Side-chain replacements in an antibody Fv modelled against a bacterial Hfq-related protein

The starting design was an antibody Fv that sat across a helix and the adjoining strands of a bacterial Hfq-related domain-containing protein. All structures and effects on binding were computed rather than measured.

Target: MTEFDTGLPSVRQVQTFIKDQQKIIIQLTTAETITGQVLWQDPQCLCVVDESNQSLLIWRQALIYIKPAP

Starting design: VH: QVQLQQSGPRLVRPSQTLSLTCAISGDSINSYNTAWNWIRQSPSRGLEWLGYTYDPDEDQNDYAVSVKSRITVNPDTSRNQFTLQLNSVTPEDTALYYCARNGPSIPAEYWGQGTLVTVSS VL: QSALTQPASVSGSPGQSITISCTGTSSDIGNNNFVSWYQQHPDKAPKVLLYYVNRRPSGVSSRFSGSKSGNTASLTISGLQAEDQADYHCSSNLRRGVLVFGGGTKLTVL

Numbering runs sequentially along each chain; binder residues are marked VH or VL, and unmarked residues are the target's. VH Tyr32 rested on Phe4 and Thr6, while VH Asn33 and VH Pro104 met Trp40. VL Phe34 covered Gln21 and Leu39, the second VL loop reached Val49 and Asn53, and the third ran alongside Lys19 to Gln21. This design was the first lead.

Set against the start, the variant with leucine in place of VL Asn32 and asparagine in place of VL Arg95 was predicted to be far worse. The original residues had grazed Gln21 and lain against Asp20 and Gln21, respectively. No reliable pose emerged to explain the loss.

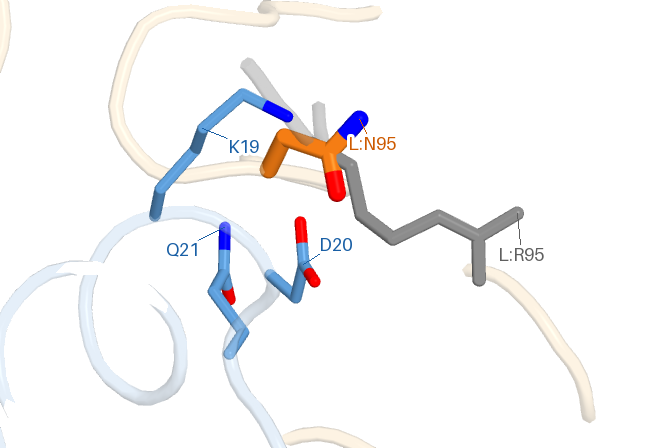
Asparagine in place of VL Arg95 near Asp20 and Gln21, with the old side chain gray, the new orange and target residues blue. Dashes in these pictures mark polar contacts in a single prediction; only those that persist from model to model count as bonds in the text.

The variant with glutamine in place of VL Arg55 was expected to bind less tightly than the current lead. Arginine had hydrogen-bonded to Ser55 and the Asn53 backbone. Glutamine may have lost these bonds without compensation, but its placement was uncertain.

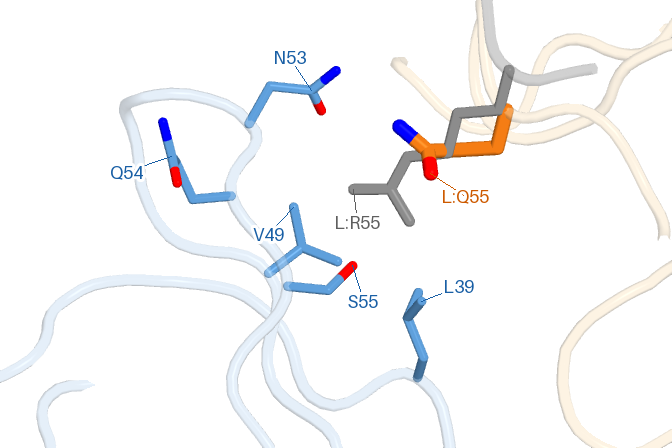
Glutamine in place of VL Arg55, near Asn53 and Ser55.

With isoleucine in place of VL Tyr52, predicted affinity improved, and this variant became the current lead. Packing shifted from Val49 and Asn53 to Leu39, plausibly a good partner for a branched, nonpolar side chain.

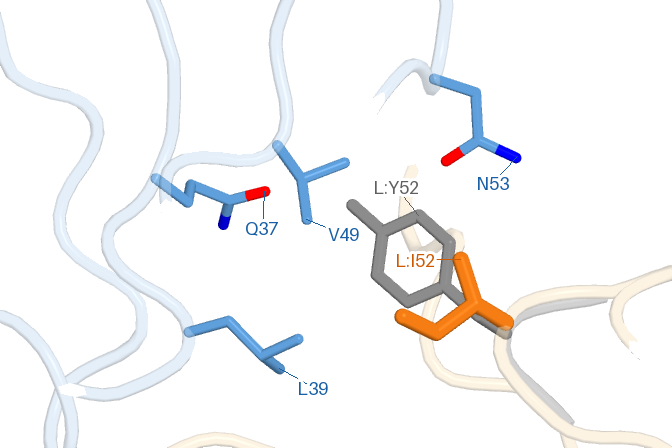
Isoleucine in place of VL Tyr52, near Leu39, Val49 and Asn53.

The variant with glutamine in place of both VH Tyr32 and VL Arg55, and tyrosine in place of VL Phe34, showed reduced binding in the model. VH Tyr32 had touched Phe4, Thr6, Gln15 and Gln41, of which glutamine kept only Phe4. VL Gln55 lost the arginine's hydrogen bonds, whereas VL Tyr34 preserved its packing, making the glutamines the likelier causes.

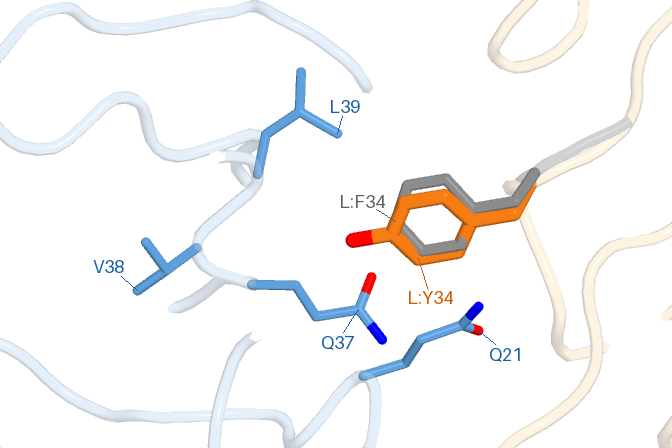
Tyrosine in place of VL Phe34, near Gln21, Gln37 and Leu39.

Against the current lead, leucine in place of VH Asn33 was predicted to be worse. Leucine retained Trp40 and reached Ile18, but could not reproduce the hydrogen bond to the Gln41 backbone, and VH Pro104 lost contact with Trp40. Added nonpolar contact apparently did not repay these losses.

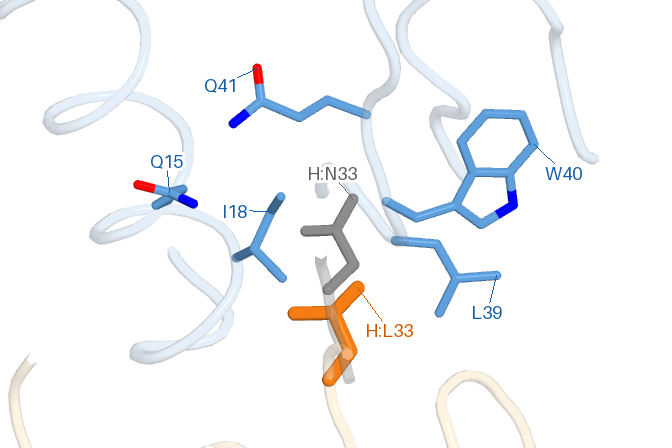
Leucine in place of VH Asn33, near Ile18, Trp40 and Gln41.

The variant with arginine in place of VH Tyr54 and leucine in place of VL Arg95 was expected to bind far less tightly. VH Tyr54 had hydrogen-bonded to Gln15, while VL Arg95 only brushed the target in this lead. The complex could not be modelled reliably, leaving the cause open.

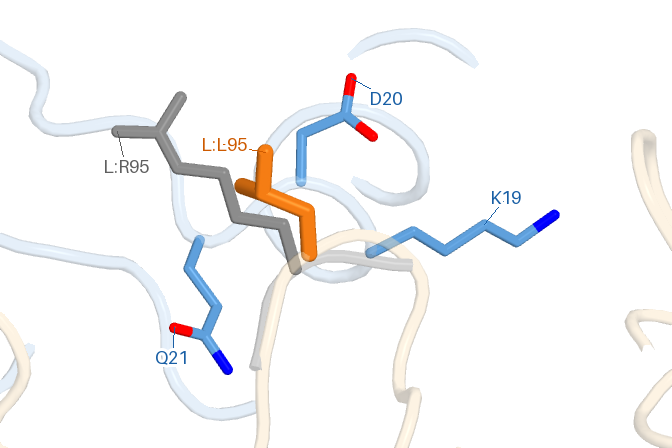
Leucine in place of VL Arg95, near Lys19, Asp20 and Gln21.

With asparagine in place of VL Arg55 and glutamate in place of VL Arg96, predicted affinity fell sharply. The former arginine had bonded to Asn53 and Ser55; the latter had held the Lys19 backbone and formed a salt bridge with Asp20. Glutamate might repel Asp20, although no dependable pose supported this inference.

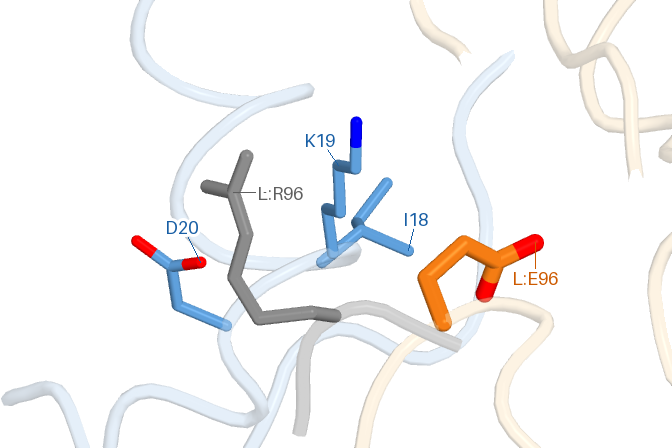
Glutamate in place of VL Arg96, overlaid on the earlier pose near Lys19 and Asp20.

The variant with valine in place of VH Asn33, tyrosine in place of VH Pro104 and threonine in place of VL Arg95 showed weaker computed binding. VH Tyr104 still met Trp40, and VL Thr95 remained peripheral. Valine exchanged Trp40 and the Gln41 bond for Thr6 and Gln15, possibly the costliest change.

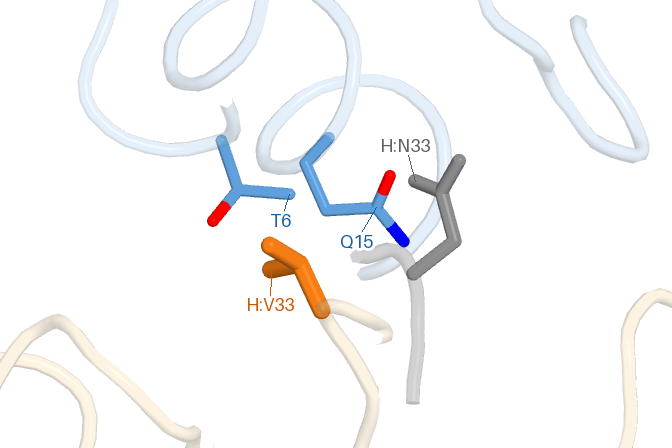
Valine in place of VH Asn33 near Thr6 and Gln15, with the old binder overlaid on the new pose.

Compared with the current lead, glycine in place of VH Asn33 was predicted to be worse. Lacking a side chain, it gave up both Trp40 packing and the Gln41 bond, again suggesting that the short amide suited this site.

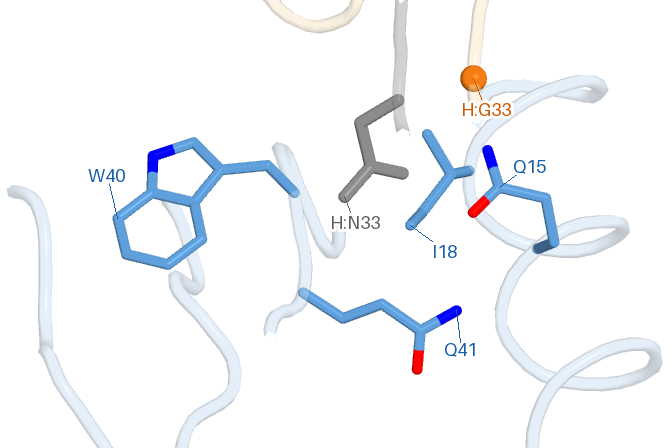
Glycine in place of VH Asn33, near Gln15, Trp40 and Gln41.

The variant with leucine in place of VH Tyr32, threonine in place of VH Asn33 and serine in place of VL Phe34 was expected to bind much more weakly. It had no trustworthy pose. Two packing rings and the amide that bonded Gln41 disappeared together, so their contributions could not be separated.

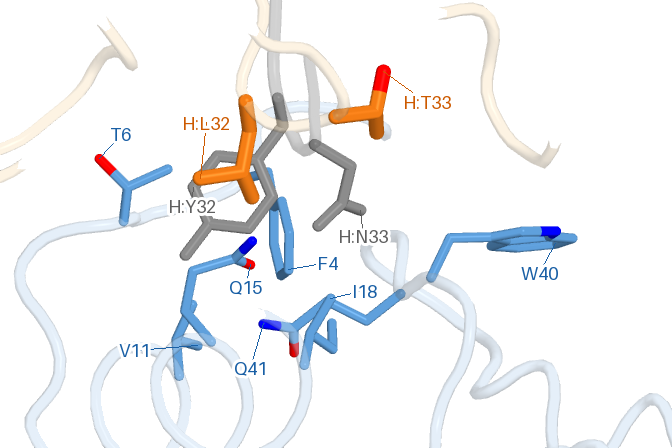
Leucine and threonine in place of VH Tyr32 and VH Asn33, overlaid on the earlier pose near Phe4, Trp40 and Gln41.

With asparagine in place of VH Asp55 and lysine in place of VL Arg95, predicted affinity was about unchanged, and the current lead was retained. VH position 55 made no lasting target contact in either form. Lysine conserved the positive charge and settled against Asp20, which arginine had only skimmed.

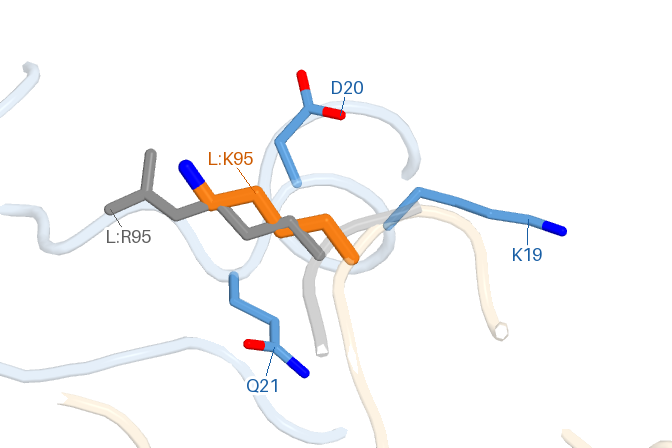
Lysine in place of VL Arg95, near Asp20 and Gln21.

The variant with tyrosine in place of VL Ile52 and leucine in place of VL Arg55 showed improved binding in the model and became the current lead. The restored tyrosine hydrogen-bonded to Gln37 and extended packing beyond Leu39 to Gln37, Val49 and Asn53. Leucine gave up the arginine's bonds and touched the target only lightly. Yet it was the sole difference from the lower-ranked start, so it may have helped by letting the tyrosine sit better.

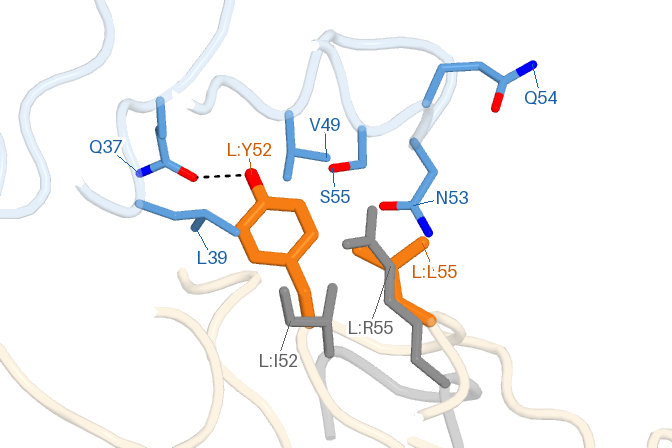
Tyrosine and leucine in place of VL Ile52 and VL Arg55, near Gln37, Val49 and Asn53.

Relative to this lead, isoleucine in place of VL Asn33 with lysine in place of VL Arg95 was predicted to be far worse. The asparagine had grazed Gln37, and the arginine had rested on Asp20 and Gln21. The new pose was unresolved, but the earlier tolerance of lysine cast suspicion on isoleucine.

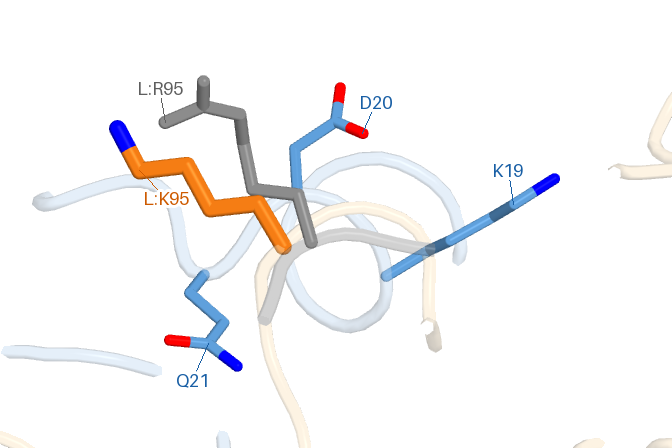
Lysine in place of VL Arg95, beside Lys19, Asp20 and Gln21.

The variant with serine in place of VL Phe34 was expected to bind far less tightly. The ring had spanned Gln21, Gln37 and Leu39, whereas serine scarcely reached Gln21. This single replacement suggested a need for broad packing here.

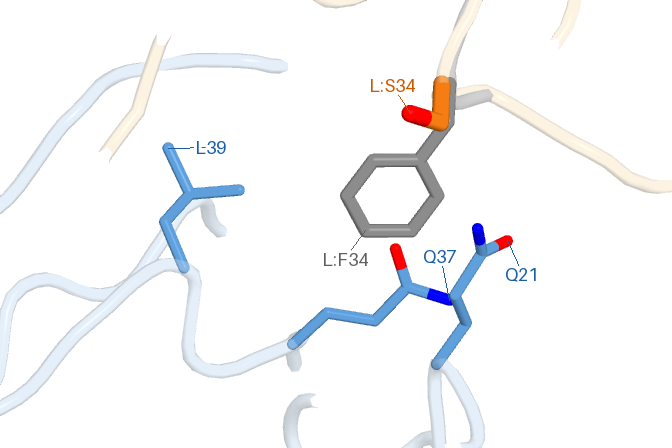
Serine in place of VL Phe34, near Gln21, Gln37 and Leu39.

With glutamine in place of VH Asn33, serine in place of VH Glu58 and tyrosine in place of VL Phe34, predicted affinity declined. Glutamine kept the Gln41 bond but left Trp40, and serine forfeited a salt bridge with Lys19. Either loss could have mattered, while tyrosine maintained the ring's contacts.

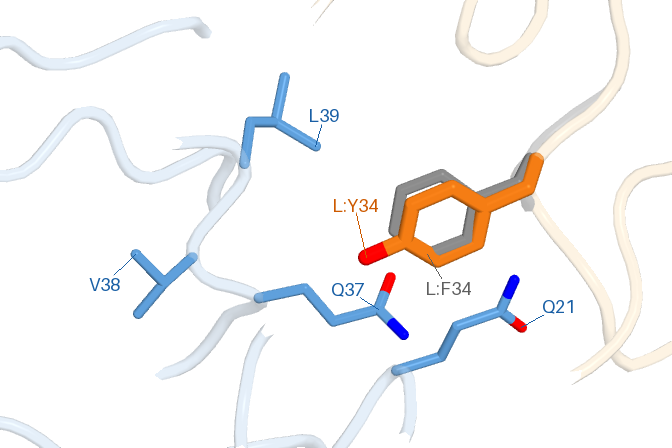
Tyrosine in place of VL Phe34, beside Gln21, Gln37 and Leu39.

The variant with threonine in place of VH Tyr52, lysine in place of VL Arg95 and tyrosine in place of VL Gly97 showed greatly improved computed binding and became the current lead. Lysine formed a salt bridge with Asp20, where arginine had simply packed. VH position 52 still lacked steady target contact, and VL Tyr97 just reached Gln15. Elsewhere, VH Tyr54 gained a hydrogen bond to Lys19, and VL Arg96 closed against Ile18 and Lys19. The loops may have settled better together, but no single replacement could be credited.

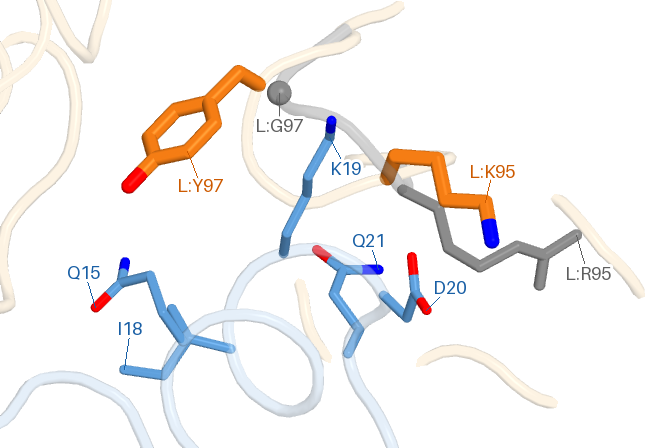
Lysine and tyrosine in place of VL Arg95 and VL Gly97, near Gln15, Lys19 and Asp20.

Against that lead, alanine in place of VH Asn33 with valine in place of VH Ser105 was predicted to be far worse. Alanine lost the Gln41 bond and most contact with Trp40, while valine traded a hydrogen bond to Trp40 for packing against Leu39. A loosened hold around the tryptophan was the probable cause.

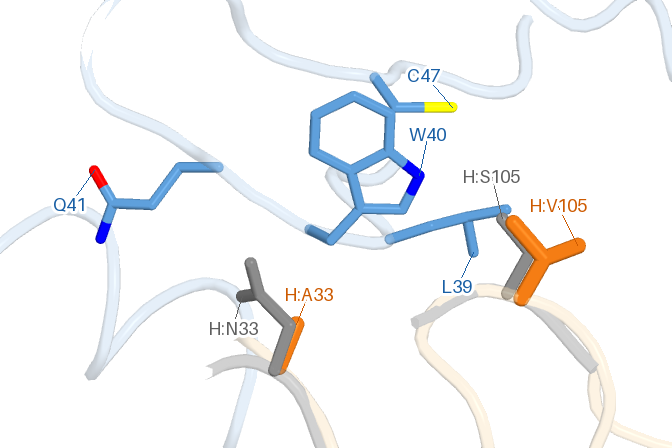
Alanine and valine in place of VH Asn33 and VH Ser105, near Leu39, Trp40 and Gln41.

The best design overall carried VH Thr52, VL Leu55, VL Lys95 and VL Tyr97. It was predicted to bind far better than the start, with a confidently modelled interface.

Final design: VH: QVQLQQSGPRLVRPSQTLSLTCAISGDSINSYNTAWNWIRQSPSRGLEWLGTTYDPDEDQNDYAVSVKSRITVNPDTSRNQFTLQLNSVTPEDTALYYCARNGPSIPAEYWGQGTLVTVSS VL: QSALTQPASVSGSPGQSITISCTGTSSDIGNNNFVSWYQQHPDKAPKVLLYYVNLRPSGVSSRFSGSKSGNTASLTISGLQAEDQADYHCSSNLKRYVLVFGGGTKLTVL

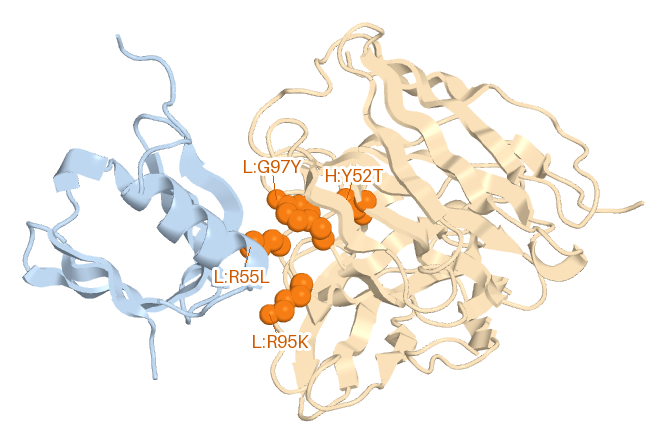
The final complex, with the target pale blue, the binder pale orange and side chains differing from the start as orange spheres.

The predictions favored a ring at VL 34 over Gln21, Gln37 and Leu39, and asparagine at VH 33 to engage both Trp40 and the Gln41 backbone. Near Val49, tyrosine at VL 52 did best with leucine at VL 55, although isoleucine outranked it alongside VL Arg55. Combined replacements gave less direct support to tyrosines at VH 32 and VH 54, serine at VH 105, arginine at VL 96, and lysine at VL 95 facing Asp20, accompanied by VH Thr52 and VL Tyr97. The predictions disfavored shrinking VL Phe34, replacing VH Asn33, placing glutamine at VL 55 and, more tentatively, introducing negative charge beside Asp20.